# Mutating an antibody Fv against a Syntrophaceae protein

The target is a dinitrogenase iron-molybdenum cofactor biosynthesis domain-containing protein from Syntrophaceae.

Target sequence: MKVAIPMFKDRISPLFSTAPEALLVQTEGGRVCGSWKINLARLSPTERRVKFLGLGIEALFCGGIDEATRRWFERQGIHVEDNRMGNAMEILERHLYASCSERLNET

Starting Fv, numbered sequentially along each chain: VH: QITLKESGPTLVKPTQTLTLTCTFSGFSLSTNNMGVSWIRQPPGKALEWLASIWAKDQKDNNPSLKSRLTVTKDTSKNQVVLTMTNMDPVDTATYYCARADQPPGIPTGLDIWGQGTLVTVSS VL: DIQMTQSPSSLSTSVGDRVTITCRASQDVGFLLAWYQQKPGKAPKLLIYAADRLQSGVASRFSGSGSGTDFTFTISSLQPEDVATYFCQQYLEIPWTFGQGTKLEIK

Predicted structure:
């Protein structure tokens, strides 16, 4: 599973629209397998959305995002987990654990 | 095989409400990145997108038609219904339903279309 | 709303010729542009999506290129069965909008 997290320093950016960078994270079996930084500086609103779409992500974990932009991503098949705050990796790992817990626990 | 088919009245009087049903097979709106869109084409003119409804029950309407449009779905019957109020002769067109497949990364646009149904609005 | 302007509006050429149709968007649409073929009395058929991706089952003589605001559709060698009207469509922003079409005929 590939996810993106708009970032400010080591935290989820408070606003999707102004994040200077994003973290692209690859997960397999509920574990982080790799991560990469993506530069978002100087992108127009359209360029920003298209950049995220072109990464091939399945989910976007972000802070504040306007409803039109959230709906736009969801129309593209990208699940949006908005209104997140705090350390990006902690939030992502907690989400992965919750998803695994809702299924039967298997080794 | 994926198919869509439009059904409903072919003649409507001005001010009446048009109701069209899209019946589809080979995919479901209960799962994943699927949507069904309504598009119309006046004779000899450009296509106009009207509305879309998605598996997650998100609905989008063309703002130029304001609140004249309602789109609903019945996932168990594989049907989408378009309702359009206050019909006028300028609304005479062929009405299509089409699938929108939105896999992650590369959306395909309107990949499978129904055959269309001509709706004439006349006194 | 994003206006889609096609050029030319009609075109008459010979079997085997290269055909080029252009589409200009009034605003940046990224790569979210599709090309459709429509024969008289028939529904549109998707040929190209995401500006340059060939739809499954579509002949390889059809191609697309461009991004942003300027897009090109090409038939490398015109065949008799290619007589139709061709439309571009942006699907970045609601309302999704179509070009007015290019009617292609054989001399």
């Amino acid at each position: 599973m590939k996810v993106a997290i708009p970032m400010f320093k080591d935290r989820i950016s408070p606003l999707f629209s102004t994040a200077p960078e994003a973290l692209l994270v690859q997960t397999e079996g509920g574990r982080v397998c790799g991560s990469w930084k993506i530069n978002l500086a100087r992108l127009s609103p359209t360029e920003r959305r298209v950049k995220f779409l072109g990464l091939g992500i399945e989910a976007l974990f972000c802070g504040g995002i306007d409803e039109a932009t959230r709906r736009w991503f969801e129309r593209q098949g990208i699940h949006v987990e908005d209104n997140r705050m705090g350390n990006a990796m902690e939030i992502l790992e907690r989400h992965l654990y919750a998803s695994c817990s809702e299924r039967l626990n298997e080794t | 095989q994926i198919t869509l088919k439009e059904s409903g009245p072919t003649l409507v009087k001005p001010t009446q409400t048009l109701t069209l049903t899209c019946t589809f097979s080979g995919f479901s709106l209960s799962t994943n990145n699927m949507g069904v869109s309504w598009i119309r084409q006046p004779p000899g003119k450009a296509l106009e997108w009207l509305a879309s409804i998605w598996a997650k029950d998100q609905k989008d309407n063309n703002p130029s038609l304001k609140s004249r449009l309602t789109v609903t779905k019945d996932t168990s019957k594989n049907q989408v219904v378009l309702t359009m109020t206050n019909m006028d002769p300028v609304d005479t067109a062929t009405y299509y339903c089409a699938r929108a497949d939105q896999p992650p990364g590369i959306p395909t646009g309107l990949d499978i279309w129904g055959q269309g149904t001509l709706v004439t609005v006349s006194s | 709303d994003i206006q889609m302007t096609q050029s030319p509006s009609s075109l008459s050429t010979s079997v085997g010729d290269r055909v080029t149709i252009t589409c200009r968007a009034s605003q940046d649409v990224g790569f979210l542009l599709a090309w459709y073929q429509q024969k008289p009395g028939k529904a549109p058929k998707l040929l190209i999506y995401a500006a340059d991706r060939l739809q499954s089952g579509v002949a390889s003589r059809f191609s697309g290129s461009g991004s942003g605001t300027d897009f090109t559709f090409t038939i490398s060698s015109l065949q008799p069965e290619d007589v139709a009207t061709y439309f571009c469509q942006q699907y970045l922003e609601i309302p999704w909008t179509f070009g007015q079409g290019t009617k292609l005929e054989i001399k």

All structures and mutation effects described here come from computation, and none from experiment.

## Round 1: VH Pro104Ile and VL Asp28Arg

VH Pro104, in CDR-H3, rests against target Glu58. VL Asp28, in CDR-L1, touches target Thr46 and lies near the like-charged Glu47. What happens when they become isoleucine and arginine?

The pair is predicted to be highly deleterious, so the starting design remains the reference, the best design so far. The variant cannot be placed reliably on the target. Losing proline may loosen the loop, but the two effects cannot be separated.

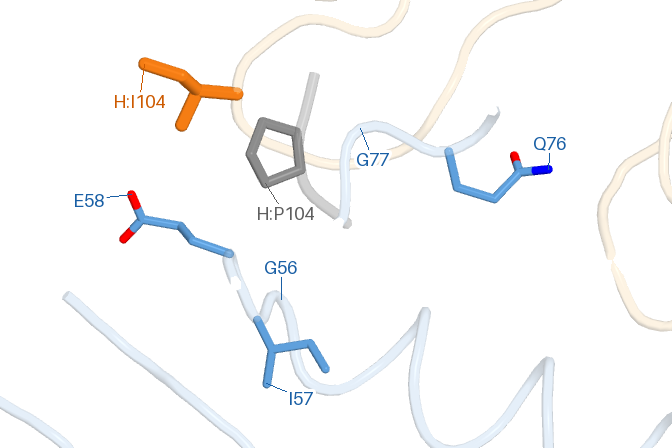
VH Pro104Ile overlaid on the reference pose near target Gly56, Ile57 and Glu58, with the old side chain gray, the new one orange and target residues blue. Only one of the repeated predictions is pictured each time, with dashes for its possible hydrogen bonds; the discussion ignores those that don't recur across predictions.

## Round 2: VL Leu32Trp and VL Leu92Glu

VL Leu32 contacts target Leu53, while VL Leu92, in CDR-L3, lies against target Trp72 and hydrogen-bonds to it through its own backbone. How do tryptophan and glutamate fare in their places?

They come out far behind in the prediction and are dropped. No dependable binding arrangement emerges. Tryptophan could crowd this nonpolar patch, glutamate could bury a charge in it, or both.

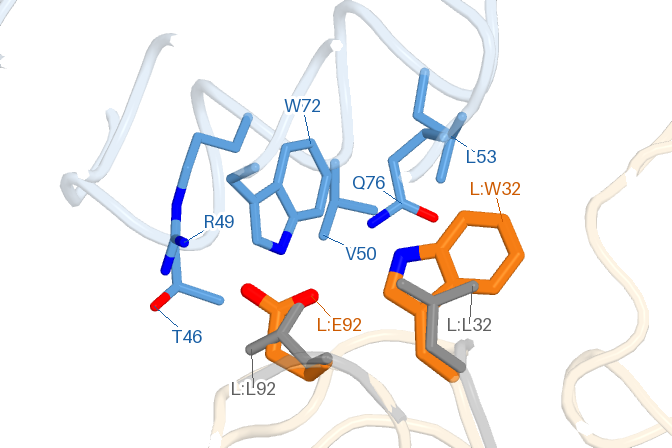
VL Leu32Trp and Leu92Glu overlaid on the reference pose near target Thr46, Leu53 and Trp72.

## Round 3: VH Gly105Val

VH Gly105, in CDR-H3, only grazes target Leu53 and Gly56. What does a valine side chain do here?

The predicted effect is negative, and glycine stays. Valine makes the same faint contacts, so these do not explain the result. The loop may need a backbone shape that glycine adopts more easily.

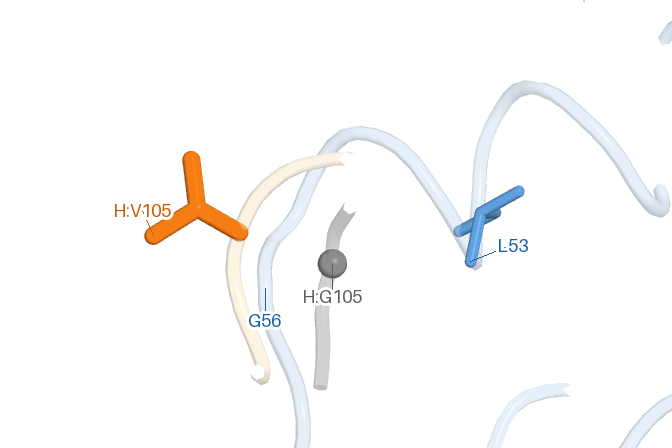
VH Gly105Val beside target Leu53 and Gly56.

## Round 4: VL Phe31Met

VL Phe31, in CDR-L1, lies against Val50 and Leu53 on a target helix. How does methionine compare?

It is predicted to be deleterious and is not kept. Methionine reaches both residues, and VL Asp28 even loses its proximity to target Glu47. A flat, rigid ring probably covers this surface better than a flexible chain.

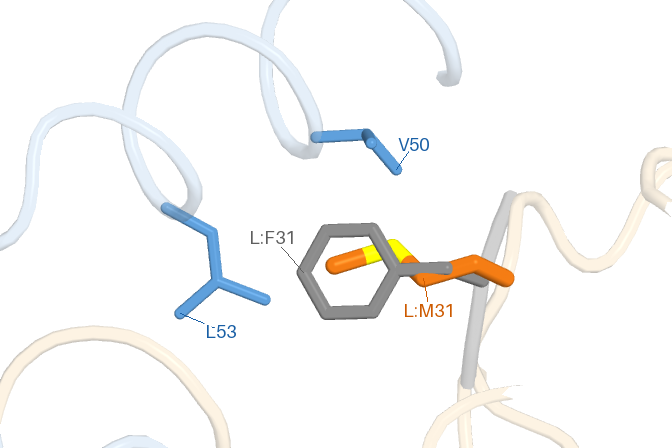
VL Phe31Met with target Val50 and Leu53.

## Round 5: VL Ile94Val

VL Ile94, in CDR-L3, leans on Arg75 in another target helix. Does shortening it to valine matter?

The mutation is predicted to be neutral, and the reference keeps isoleucine. Valine still meets target Arg75, suggesting that the extra carbon contributes little.

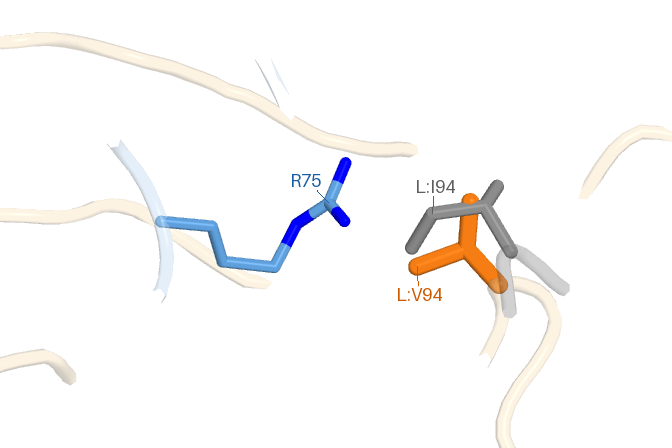
VL Ile94Val next to target Arg75.

## Round 6: VH Gly35Ala and VH Gln102Arg

VH Gly35, in CDR-H1, has no lasting contact with the target, while VH Gln102, in CDR-H3, touches target Gln76. What follows from alanine and arginine at these sites?

Together they are predicted to be beneficial, and both enter the reference. VH Ala35 stays out of contact, VH Arg102 still meets target Gln76, and the backbone of VH Lys59 loses its hydrogen bond to target Arg71. These contacts do not account for the gain, and neither mutation can be credited alone.

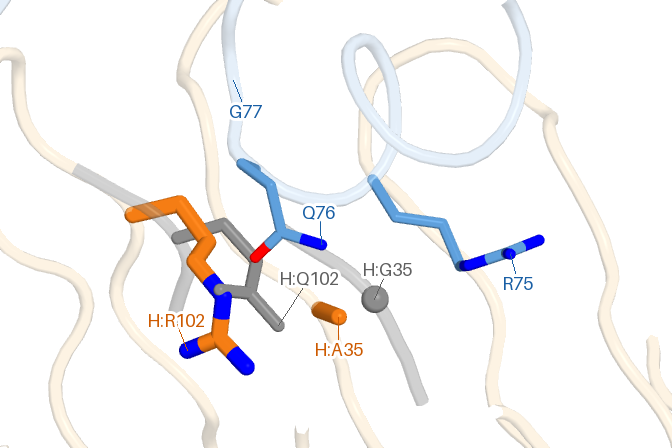
VH Gln102Arg and Gly35Ala, shown with target Arg75, Gln76 and Gly77.

## Round 7: VL Gly30Ile

VL Gly30, in CDR-L1, just brushes target Val50. What is the effect of placing isoleucine there?

The predicted effect is strongly negative, so glycine is retained. Isoleucine packs against target Thr46 and Val50, and the VH Lys59 hydrogen bond returns. However, VL Asp28 loses target Thr46, and VL Phe31 loses target Leu53 and Gly54. The added bulk seems to displace its neighbors.

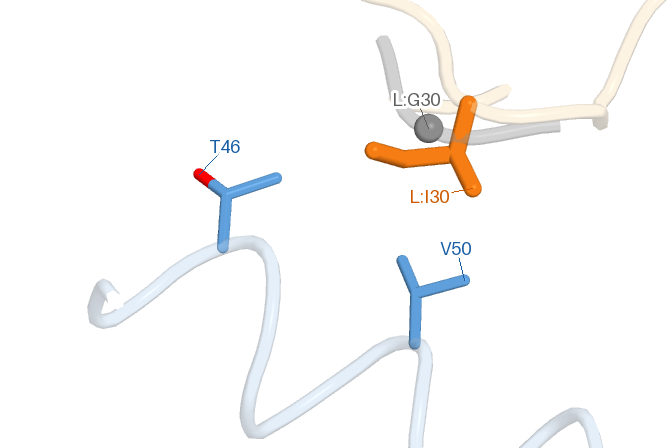
VL Gly30Ile beside target Thr46 and Val50.

## Round 8: VL Glu93Thr

VL Glu93, in CDR-L3, forms a salt bridge with target Arg49. How does the design respond to threonine?

It comes out behind in the prediction, and glutamate stays. Short and uncharged, threonine makes no persistent target contact, so the missing salt bridge is the likely cost.

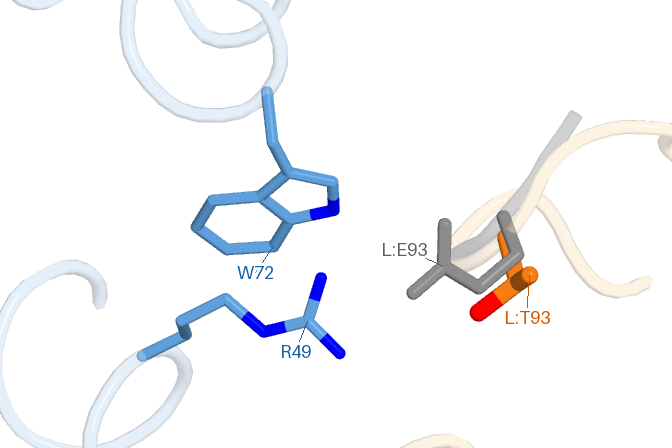
VL Glu93Thr with target Arg49 and Trp72.

## Round 9: VH Gln58Leu and VH Arg102Leu

In the reference, VH Gln58 of CDR-H2 lightly touches target Arg71 and Arg75, and VH Arg102 rests on target Gln76. What if both become leucine?

The pair is predicted to be tolerated, with no clear gain, and the reference is unchanged. VH Leu58 settles against both target arginines. VH Leu102 only skims target Arg75, Gln76 and Gly77, and VH Asn33 loses contact with that glycine. A gain at one site may offset a loss at the other.

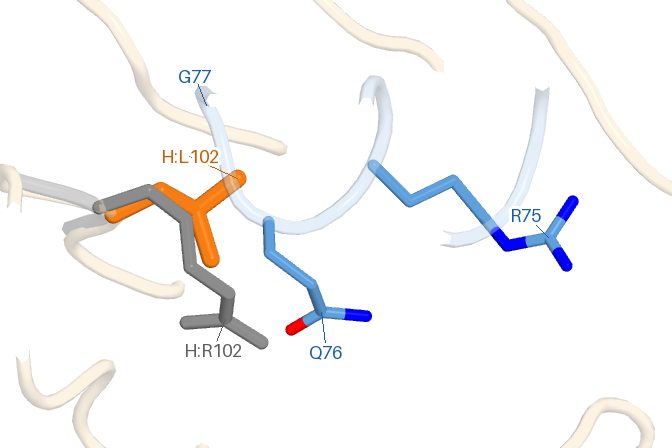
VH Arg102Leu near target Arg75, Gln76 and Gly77.

## Round 10: VH Arg102Asp

VH Arg102 meets target Gln76 at the end of a helix. What does reversing its charge with aspartate do?

This is predicted to be severely damaging, and arginine remains. The modelled complex is too uncertain to assign contacts. A short acidic side chain may be repelled by target Glu74 and by the backbone carbonyls exposed at the helix end.

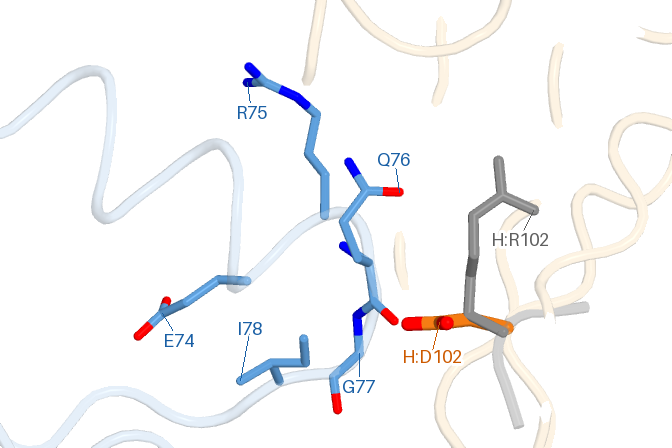
VH Arg102Asp overlaid on the reference pose near target Glu74, Arg75, Gln76 and Gly77.

## Round 11: VL Phe31Tyr

VL Phe31 currently covers target Val50, Leu53 and Gly54. What changes when its ring gains a hydroxyl group?

Tyrosine comes out ahead in the prediction and joins the reference. It keeps the packing and adds a hydrogen bond to the backbone of target Gly54. That polar anchor, gained without giving up the ring, probably explains the benefit.

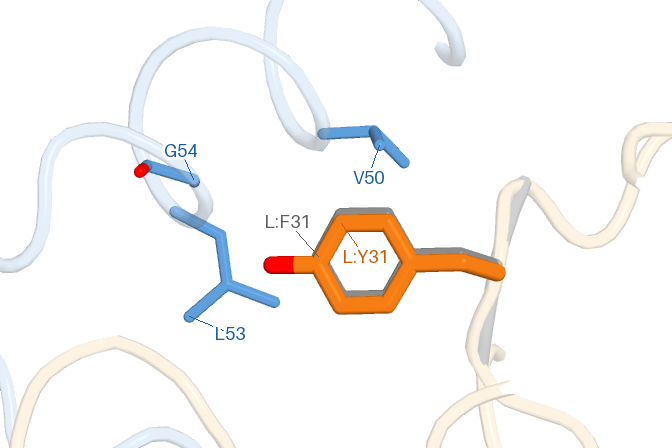
VL Phe31Tyr with target Val50, Leu53 and Gly54.

## Round 12: VL Leu32Ile

VL Leu32, in CDR-L1, sits against target Leu53. How does its isomer isoleucine perform?

The swap is predicted to be deleterious and is set aside. Isoleucine still reaches target Leu53, but VL Tyr31 no longer does. Branching closer to the backbone may nudge the neighboring ring out of position.

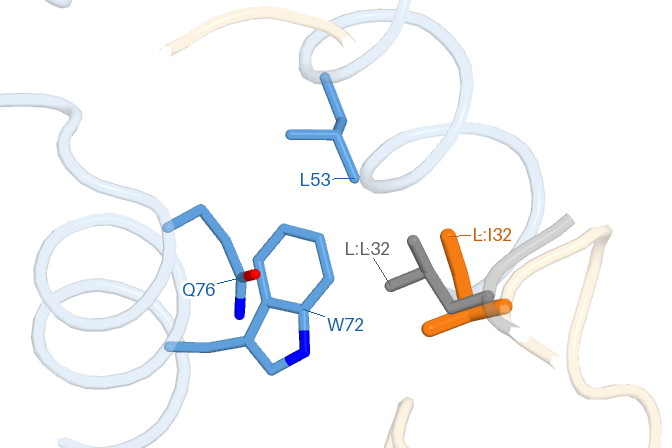
VL Leu32Ile near target Leu53, Trp72 and Gln76.

## Round 13: VH Gly105Phe and VL Gly30Tyr

VH Gly105 makes glancing contact with target Leu53, Gly54 and Gly56, as VL Gly30 does with target Val50. What happens with an aromatic ring at each site?

The variant falls far behind in the prediction, and both glycines stay. VH Phe105 hardly engages the target. VL Tyr30 lies against target Thr46, Glu47 and Val50, and VH Asn33 gains a hydrogen bond to the backbone of target Gly77. Yet VL Asp28 loses target Thr46, and VL Tyr31 loses target Leu53. The resemblance to round 7 suggests crowding in CDR-L1, though the phenylalanine may also contribute.

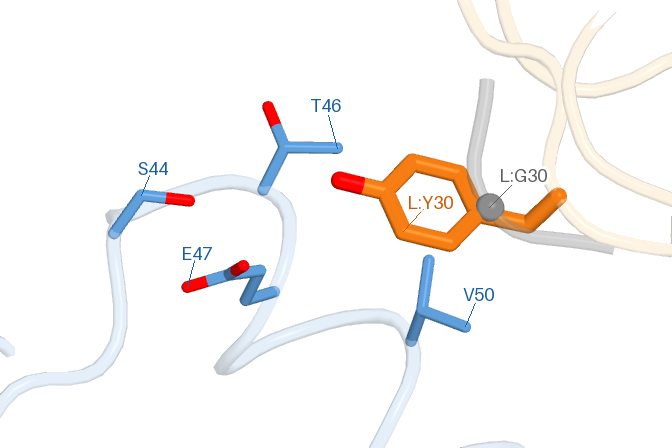
VL Gly30Tyr beside target Ser44, Thr46, Glu47 and Val50.

## Round 14: VH Trp54Glu

VH Trp54, in CDR-H2, rests against target Arg75. What comes of trading the ring for glutamate?

The predicted effect is neutral, and the reference keeps tryptophan. Glutamate only grazes target Glu74 and Arg75, forming no salt bridge. Either the ring contributes little, or loose attraction to the arginine makes up for it.

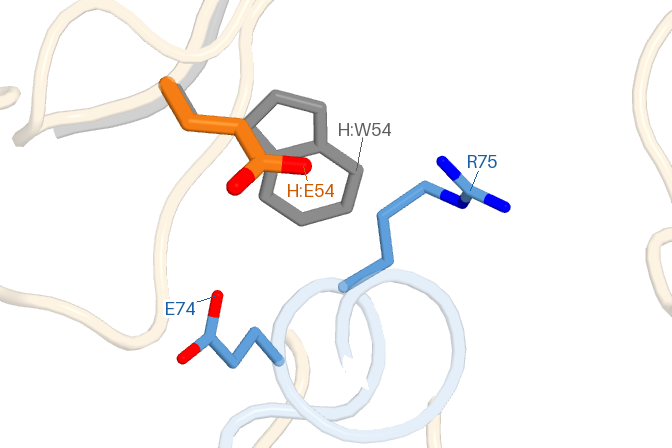
VH Trp54Glu with target Glu74 and Arg75.

## Round 15: VH Ile106Ala

VH Ile106, in CDR-H3, makes no sustained contact with the target. Does trimming it to alanine have an effect?

The mutation is predicted to be advantageous and is carried forward. Alanine makes no steady contact either, but VH Arg102 gains a hydrogen bond to the backbone of target Glu74 and packs against target Gly77. VH Pro104 shifts from target Glu58 to Gly56. The smaller side chain plausibly lets the loop seat itself better.

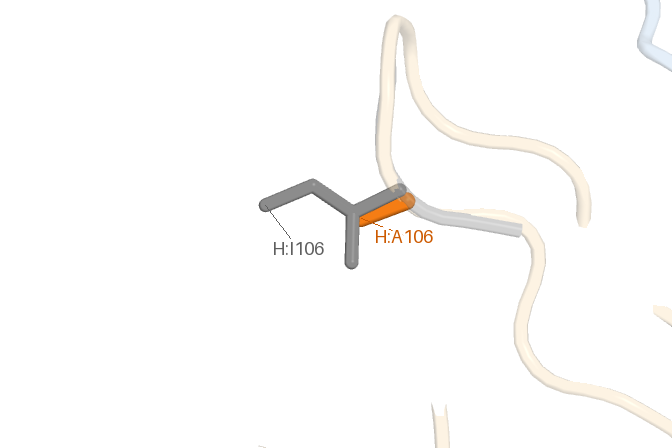
VH Ile106Ala, with no target residue near enough to be drawn.

## Round 16: VL Tyr31Ile

VL Tyr31 spans target Val50, Leu53 and Gly54 and hydrogen-bonds to the glycine's backbone. How does isoleucine do in this position?

It is predicted to be highly damaging, so tyrosine stays. Isoleucine holds no steady target contact, VH Arg102 loses its bond to target Glu74, and VH Pro104 leaves target Gly56. Contacts gained by VH Gln58 and Lys59 with target Arg71 do not compensate. A short, branched side chain probably lacks the ring's reach.

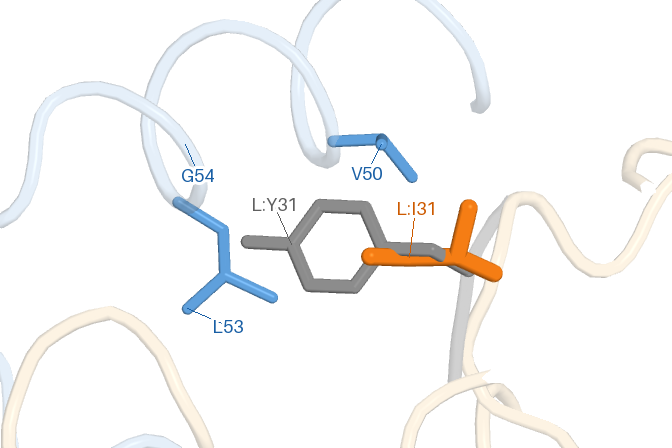
VL Tyr31Ile near target Val50, Leu53 and Gly54.

## Round 17: VL Tyr31Arg

VL Tyr31 retains that packing and its bond to target Gly54. What about arginine, which is long and can donate hydrogen bonds?

The predicted effect is strongly negative, and the reference stands. Arginine finds no stable target contact, and VH Arg102 loses its hold on target Glu74 and Gly77, although the VH Lys59 bond returns. A flexible, charged side chain seems poorly matched to this nonpolar patch.

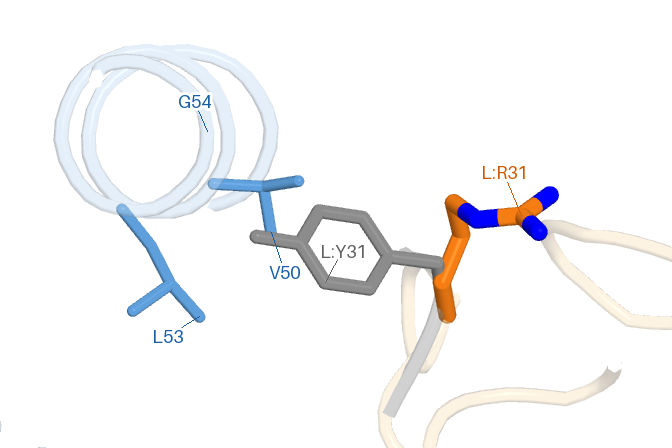
VL Tyr31Arg near target Val50, Leu53 and Gly54.

## The resulting design

The best design overall is the reference from round 15, which comes out far ahead of the start in the prediction and has a confidently modelled interface. It carries VH Gly35Ala, VH Gln102Arg, VH Ile106Ala and VL Phe31Tyr.

Final sequence: VH: QITLKESGPTLVKPTQTLTLTCTFSGFSLSTNNMAVSWIRQPPGKALEWLASIWAKDQKDNNPSLKSRLTVTKDTSKNQVVLTMTNMDPVDTATYYCARADRPPGAPTGLDIWGQGTLVTVSS VL: DIQMTQSPSSLSTSVGDRVTITCRASQDVGYLLAWYQQKPGKAPKLLIYAADRLQSGVASRFSGSGSGTDFTFTISSLQPEDVATYFCQQYLEIPWTFGQGTKLEIK

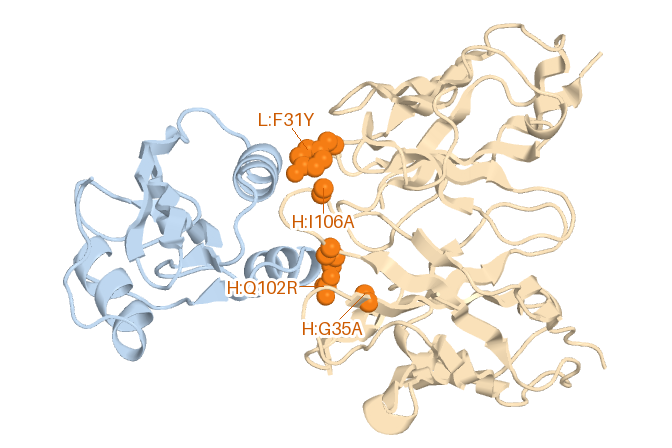
The whole final complex, with the target pale blue, the binder pale orange and the side chains that differ from the start as orange spheres.

## What this target wants from a binder

On the target patch formed by Val50, Leu53 and Gly54, the predictions favor an aromatic ring at VL 31, preferably tyrosine with its bond to the target backbone. They also favor leucine at VL 32, which shares target Leu53 with VH Pro107, and glutamate at VL 93 to pair with target Arg49.

At the end of the other target helix, the favored design uses VH Arg102 to hydrogen-bond to the backbone of target Glu74 and Arg75, apparently helped by a small residue at VH 106. VL Leu92 against target Trp72 and the salt bridge from VH Asp60 to target Arg75 also support the modelled interface, though neither is tested alone. There is more latitude at VH 54 and VL 94, which tolerate glutamate and valine respectively.

The predictions argue against bulk in place of VL Gly30 or VH Gly105, aspartate at VH 102, and loss of the ring at VL 31. They favor preserving the fit of neighboring residues over adding contacts that disturb it.